Biochemist: The starting design is a 76-residue minibinder against an acyl carrier protein from Nocardioides. How does it sit on the target?

The target sequence is: MQDRVEQIVREFVARVKPEAGEVAVETPLYADGVGLDSLEAAELSAVLEDEFGTDPFQGETMPETLSDIVSFYATA

The starting binder is: SERRAARRLLRRVRVIYLHLAQRPSTEEEVERVAEVLYRSALGFSPETRAELERVIDEKVARALELARERARRAAQ

In silico complex, binder last:
């Protein structure tokens, strides 16, 4: 499960931000790191829901890193 | 189905709003995103579009308020 979540997110980032290279699990996803904007964050949300049936973006706060997304599915 | 697509757009609106609300944003950024959201709603039946636009209106108005407040604080 964790490896698959990481793979899906990394493949997404490679598609929308090819210049980012490999994303470490602790690297911030937004302007302070990878640079995903609001539209890209919404697309990632949809990709994750399509793949896993649940969406880590449904809560009150945004996941900040890849590890936050992995943790969401580990506790779901 | 149109109902499923509408729910997906509403989720996209929510994620976009979270990003704009929880991170620094400008009025220009909010206006650009609003244009994308309103354009996305054009593909729905008139009744569904009206419902979608009501939610989009609410979130855009709130995001603009936040961006204007941030601009006022930056000017002090």
């Amino acid at each position: 499960m964790q490896d698959r979540v990481e793979q899906i997110v990394r493949e997404f980032v490679a598609r929308v931000k090819p210049e980012a290279g490999e994303v470490a699990v602790e690297t911030p996803l937004y302007a302070d790191g990878v640079g995903l904007d609001s539209l890209e964050a919404a697309e990632l949300s949809a990709v994750l829901e399509d793949e896993f049936g649940t969406d880590p973006f449904q809560g009150e706060t945004m996941p900040e890193t890849l590890s936050d997304i992995v943790s969401f599915y580990a506790t779901a | 189905s149109e109902r499923r697509a509408a729910r997906r757009l509403l989720r996209r609106v929510r994620v976009i709003y979270l990003h704009l609300a929880q991170r620094p944003s400008t009025e220009e950024e909010v206006e650009r995103v609003a244009e994308v959201l309103y354009r996305s709603a054009l593909g729905f039946s008139p009744e569904t579009r009206a419902e979608l636009e009501r939610v989009i209106d609410e979130k855009v108005a709130r995001a603009l308020e936040l961006a204007r407040e941030r601009a006022r604080r930056a000017a002090q």

Structural biologist: Mostly through its first helix. There, Val15 lies against target Ala41, Ala42, Ser45 and Phe57, while Ile16 meets target Ser38, Leu39 and Ala42. Binder His19 sits among target Tyr30, Asp37, Ser38 and Met62. Arginines on either side pair with target carboxylates, and the binder's second helix rests on target Leu39. Every structure and outcome we discuss is a computed prediction, untested by experiment.

Biochemist: What happens with R12L, I16Y, R32Q and V36A together?

Structural biologist: Predicted affinity falls sharply, and the mutant has no reliable placement on the target. Binder Arg12, Ile16 and Val36 originally cover target Ser38, Leu39 and Ala42 between them. Tyrosine may be too bulky there, but its effect cannot be separated from the others.

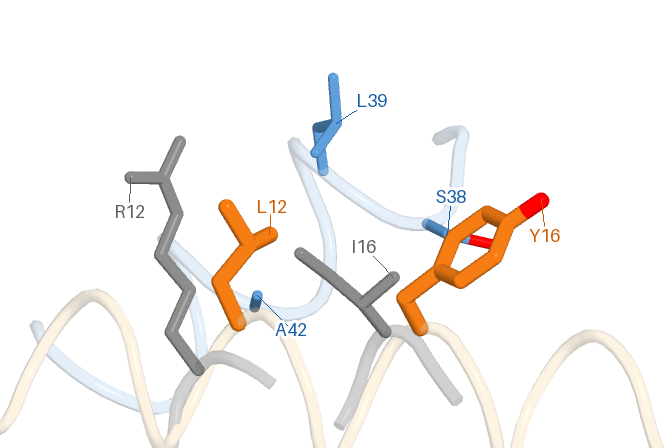
R12L and I16Y near target Ser38, Leu39 and Ala42, with old side chains gray, new ones orange and target residues blue. In every panel, a dashed line is a polar contact in that particular model; only those that persist from model to model count as bonds in the text.

Biochemist: And L20R with R32Q?

Structural biologist: Again predicted affinity falls steeply, leaving the binding mode uncertain. Binder Leu20, in the first helix, normally touches target Ser38, whereas Arg32 in the second has no steady partner. That makes L20R the likelier cause.

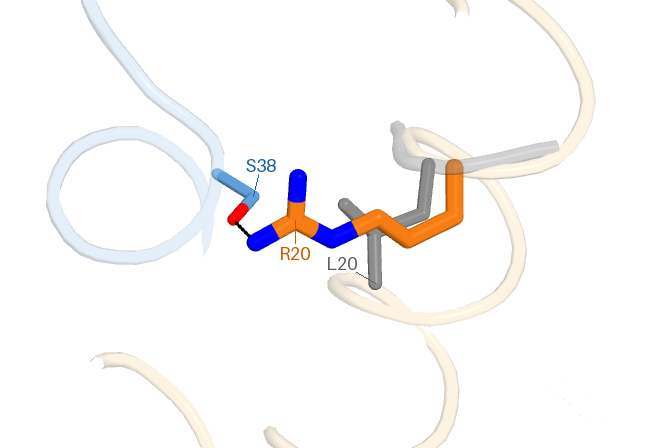
L20R beside target Ser38.

Biochemist: What does L20R do alone?

Structural biologist: It is enough for a large fall in predicted affinity, with no convincing complex. A long, charged arginine presumably fits poorly where leucine lies against target Ser38.

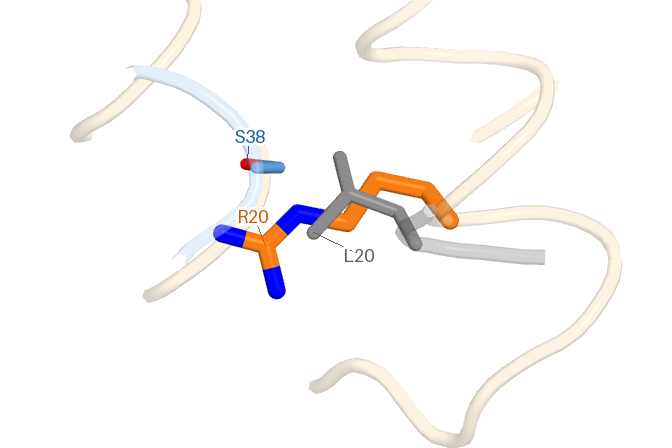
The L20R site with target Ser38.

Biochemist: How about I16K?

Structural biologist: Predicted affinity falls a long way, and the docking becomes unreliable. The binder's isoleucine covers target Ser38, Leu39 and Ala42, a largely nonpolar patch. Lysine would probably have to shed water there with no opposite charge to compensate.

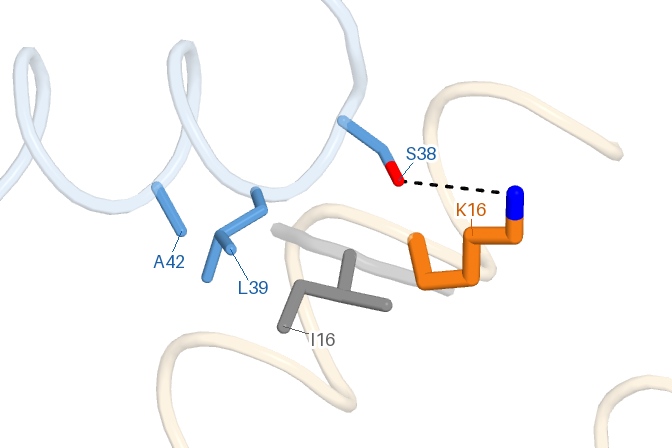
I16K near target Ser38, Leu39 and Ala42.

Biochemist: What about I16M, together with R14K?

Structural biologist: That also brings a steep fall in predicted affinity and no dependable pose. Binder Arg14 only grazes target Gln58 in the starting design, while Ile16 is well engaged. Methionine is nonpolar but longer and more flexible, so shape may matter, although R14K could contribute.

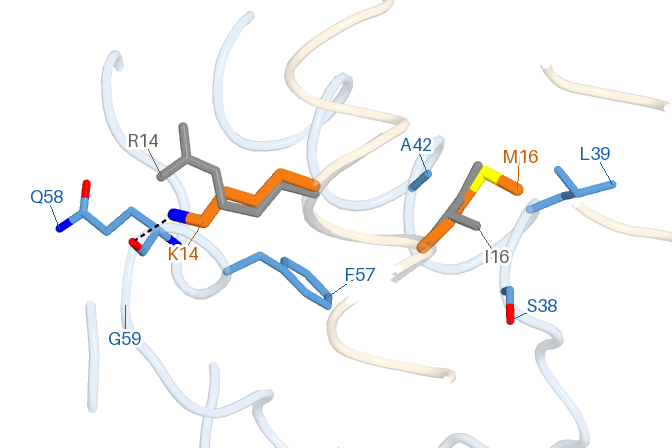
I16M and R14K with target Ser38, Leu39, Ala42 and Gln58.

Biochemist: And V15M with Q22E?

Structural biologist: Predicted affinity falls heavily, with no clear docking. Methionine may crowd the site beside target Ala41 and Phe57. Binder Gln22 hydrogen-bonds to the backbone of target Glu60 and Met62, and glutamate would trade its donor group for a charge near an acidic loop. Either change could be responsible.

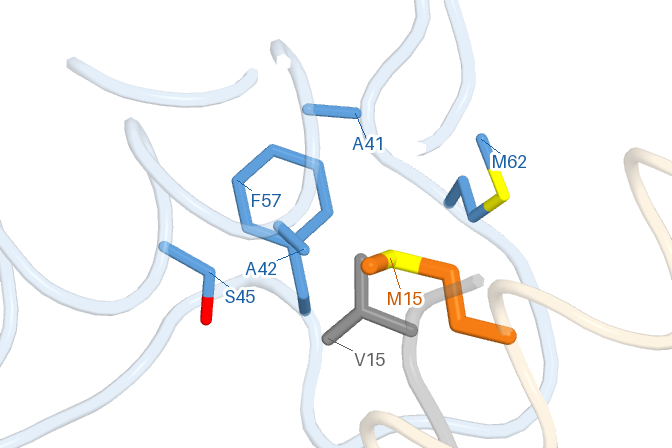
V15M among target Ala41, Ala42, Ser45, Phe57 and Met62.

Biochemist: How do L18R and H19E fare?

Structural biologist: The fall in predicted affinity is large, and the binder cannot be placed reliably. Both original residues touch target Met62, and His19 also hydrogen-bonds to the backbone of target Leu36. Charged replacements plausibly suit this partly nonpolar surface poorly.

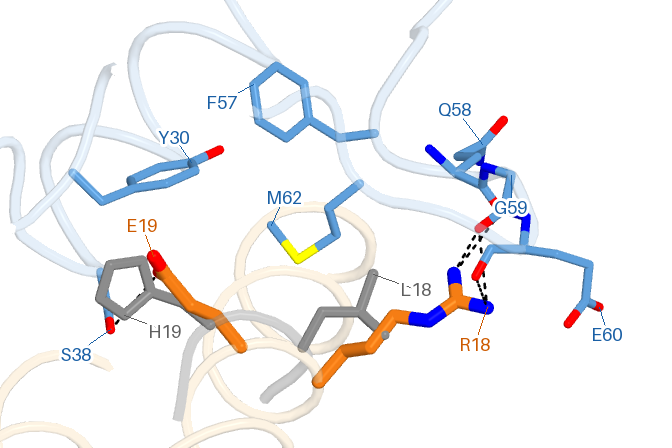
H19E and L18R near target Tyr30, Ser38, Glu60 and Met62.

Biochemist: What does V15T do?

Structural biologist: Predicted affinity falls. Threonine keeps target Ala42 and Phe57 and hydrogen-bonds to Gln58, but loses Ala41 and Ser45. Binder Arg11 also gains a salt bridge to target Asp55 while losing its packing against Glu49. Since threonine and valine are similar in size, the site seems to prefer a nonpolar group.

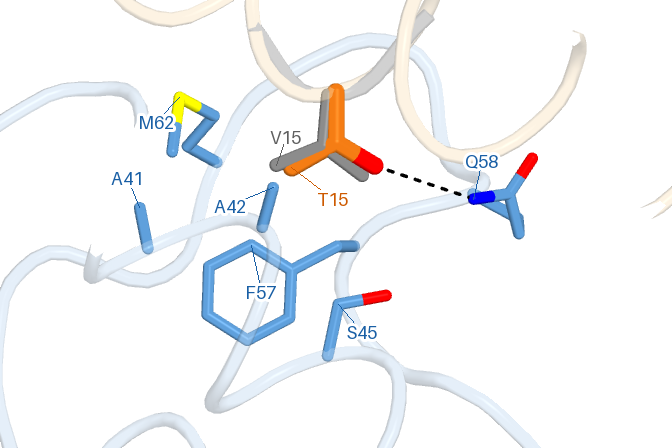
V15T with target Ala41, Ala42, Ser45, Phe57 and Gln58.

Biochemist: And L9F with I16V?

Structural biologist: Predicted affinity rises, so this mutant becomes the incumbent, the design that carries forward. Valine, one carbon shorter, keeps target Ser38 and Leu39 and gives up Ala42. It may fit more comfortably, though binder Phe9, which has no steady target contact, could help indirectly.

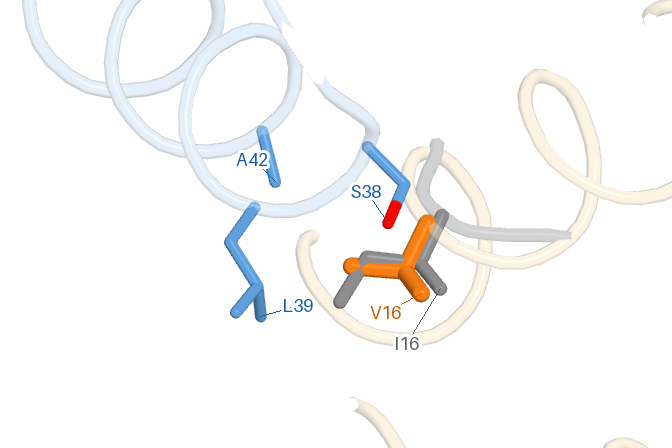
I16V beside target Ser38, Leu39 and Ala42.

Biochemist: On that background, what about R12I, Q22M, R32K and L37E?

Structural biologist: Predicted affinity falls far below the incumbent's, with no trustworthy pose. Methionine cannot replace binder Gln22's hydrogen bond to the target Glu60 backbone, and R12I alters a contact with target Ala42. The other mutations lie in the second helix, at positions without steady contacts, and the blame cannot be apportioned.

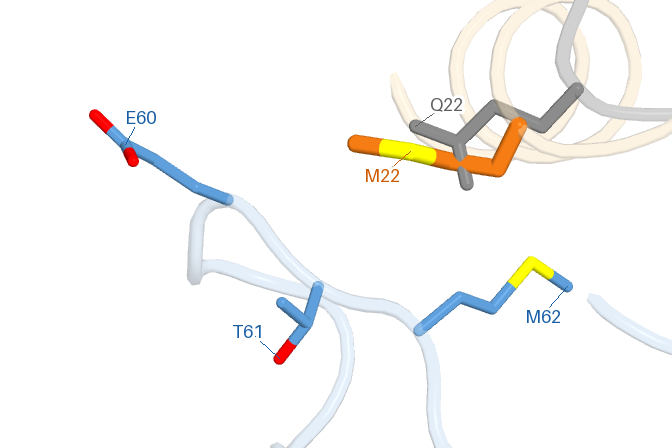
Q22M near target Glu60, Thr61 and Met62.

Biochemist: What comes of H19F and E29D?

Structural biologist: A rise in predicted affinity, and both are kept. Phenylalanine retains histidine's contacts with target Tyr30, Asp37, Ser38 and Met62, though the hydrogen bond to Leu36 goes and binder Leu20 eases away from target Ser38. A more hydrophobic ring may outweigh those losses. Binder Asp29 has no steady partner, but its contribution is not separated out.

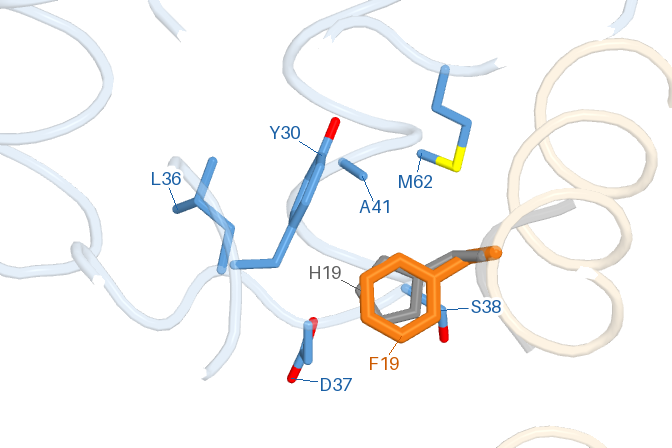
H19F among target Tyr30, Leu36, Asp37, Ser38 and Met62.

Biochemist: And R14K with F19W?

Structural biologist: Here predicted affinity falls sharply. The incumbent's Arg14 hydrogen-bonds to the backbone of target Phe57, Gln58 and Gly59, whereas lysine reaches only Gln58. Arginine's broad guanidinium group may be better at spanning that loop. Tryptophan keeps phenylalanine's partners, but its bulk could also carry a cost.

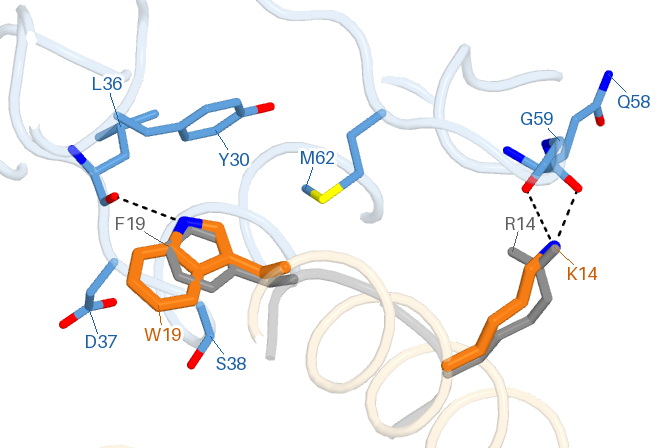
F19W and R14K with target Tyr30, Ser38, Gln58, Gly59 and Met62.

Biochemist: How about R14K, V16A, F19I and L20I?

Structural biologist: Together they make predicted affinity fall. Binder Lys14 bonds only to target Gln58, Val15 loses target Ala41 and Phe57, and Gln22 loses its bond to target Glu60. Binder Ala16 keeps valine's partners, Ile19 reaches target Ala41 and Phe57, Ile20 meets target Ser38, and Arg11 gains polar contacts, but apparently these do not compensate.

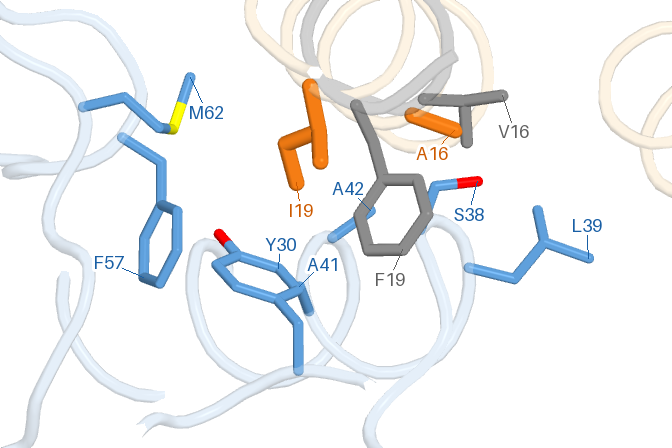
F19I and V16A near target Tyr30, Ser38, Leu39, Ala41 and Phe57.

Biochemist: What does R23Q do?

Structural biologist: Predicted affinity rises, giving a new incumbent. In the loop after the binder's first helix, Arg23 touches target Tyr30 and forms salt bridges with Asp32 and Glu64. Glutamine keeps only Tyr30, so the contacts do not explain the gain. Exposed salt bridges can be worth little once desolvation and lost flexibility are paid for.

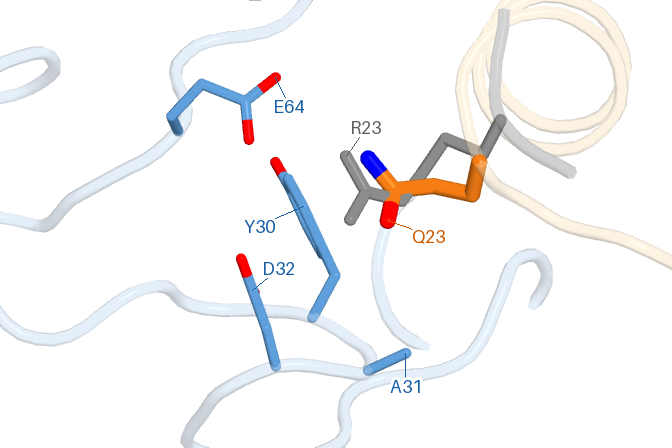
R23Q with target Tyr30, Ala31, Asp32 and Glu64.

Biochemist: And Y38R with L66I?

Structural biologist: Predicted affinity is essentially unchanged, and the incumbent stays. These positions, in the binder's second and third helices, make no steady target contact before or after.

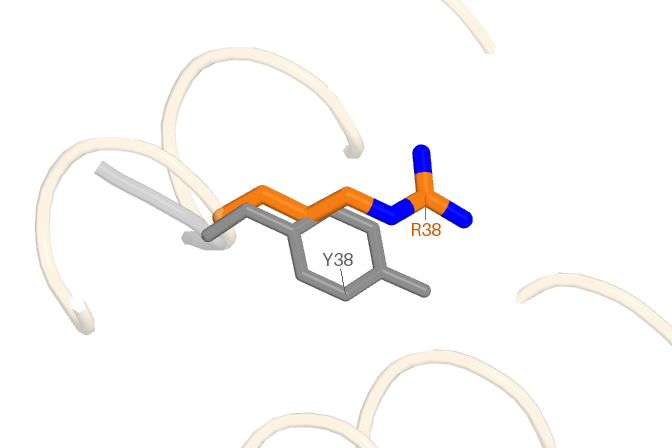
Y38R, with no target residue close enough to draw.

Biochemist: What about E31R, V33A, Y38R and K59A?

Structural biologist: With this set predicted affinity rises, and all four carry forward. Binder position 33 still only brushes target Ser38 and Leu39, and the others have no steady partners. Binder Leu20 does regain its packing against target Ser38, so the helices may settle differently, but no single mutation can take the credit.

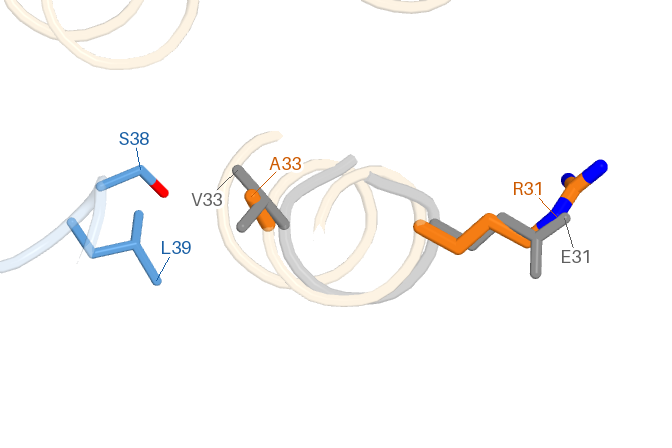
V33A and E31R with target Ser38 and Leu39.

Biochemist: How do V16I, Q23I, V36A and P46A fare?

Structural biologist: Predicted affinity falls. Binder Ile16 gains target Ala42 but loses Leu39, and binder Val15 loses target Ala41. Binder positions 23 and 36 keep their partners, 46 has none, and Gln22 adds packing against target Thr61 and Met62. This fits a preference for valine at 16 without isolating it.

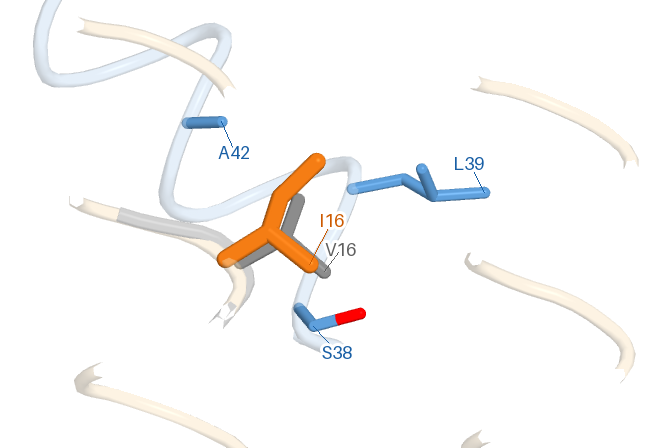
V16I beside target Ser38, Leu39 and Ala42.

Biochemist: And L52A with L66I?

Structural biologist: Predicted affinity falls steeply, although neither third-helix position holds a target contact. Binder Arg14 loses its bonds to the backbone of target Phe57 and Gly59, and Phe19 loses target Leu36, while Arg12 gains target Ala42. Because L66I was in an earlier neutral pair, I suspect L52A, which may remove internal packing that supports the binding helix.

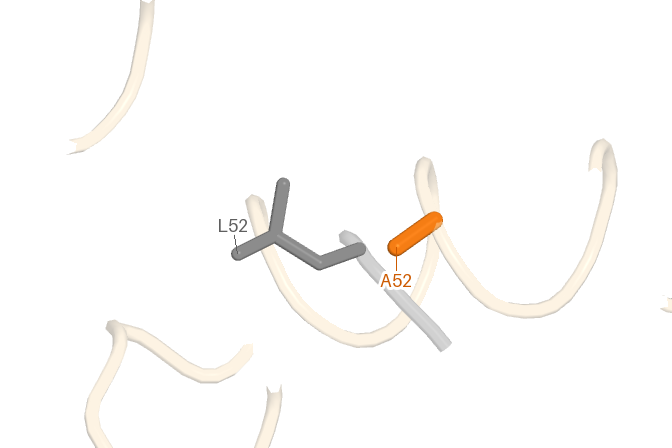
L52A, with no target residue near enough to show.

Biochemist: What happens with R14K, V15Q, L18Q and F19Y?

Structural biologist: There is a large fall in predicted affinity, and no reliable complex emerges. Binder Val15, Leu18 and Phe19 form a nonpolar face against target residues including Phe57, Met62 and Tyr30. Making all three more polar while shortening the loop-binding Arg14 probably undermines the heart of the interface.

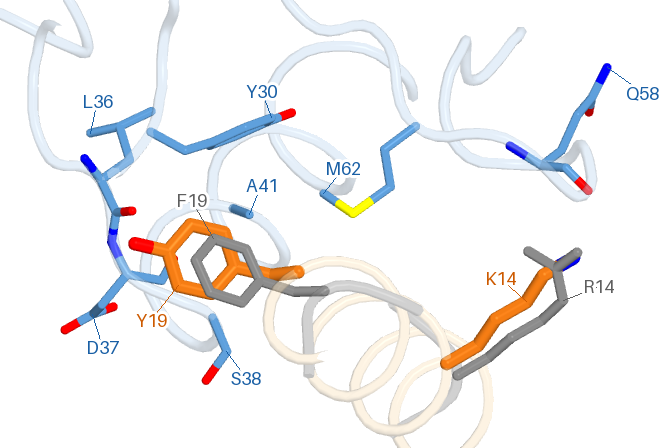
F19Y and R14K, laid onto the earlier design's pose, near target Tyr30, Ser38, Gln58 and Met62.

Biochemist: Which design comes out best overall?

Structural biologist: The incumbent carrying L9F, I16V, H19F, R23Q, E29D, E31R, V33A, Y38R and K59A. Its predicted affinity is far above the starting design's, and its interface is modelled with confidence.

Its sequence is: SERRAARRFLRRVRVVYLFLAQQPSTEEDVRRAAEVLRRSALGFSPETRAELERVIDEAVARALELARERARRAAQ

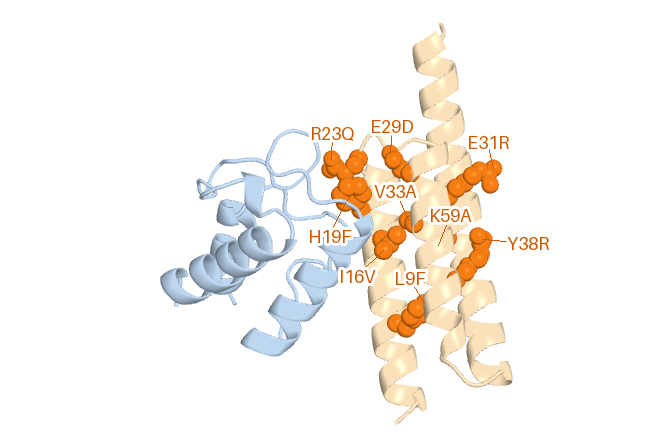
The whole final complex, with the target pale blue, the binder pale orange and side chains that differ from the start as orange spheres.

Biochemist: So what does this target want from a binder?

Structural biologist: The predictions favor a helix with a compact nonpolar face. That means valine at 15 against target Ala41, Ala42, Ser45 and Phe57, valine at 16 against Ser38 and Leu39, and phenylalanine at 19 beside Tyr30 and Met62. Binder Leu18 and Leu20 flank these, while binder Val36 and Leu37 cover target Leu39.

Around that face, they favor polar anchors. Binder Arg14 and Gln22 hydrogen-bond to the target backbone between Phe57 and Met62, and binder Arg8 and Arg11 pair with target Asp50 and Glu49, respectively. At binder position 23, glutamine is preferred to arginine despite the lost salt bridges.

They argue most directly against positive charge at binder positions 16 and 20 and a polar side chain at 15. The combined mutations also suggest avoiding extra bulk at 15, 16 or 19, lysine at 14, and trimming Leu52, which may matter without ever touching the target.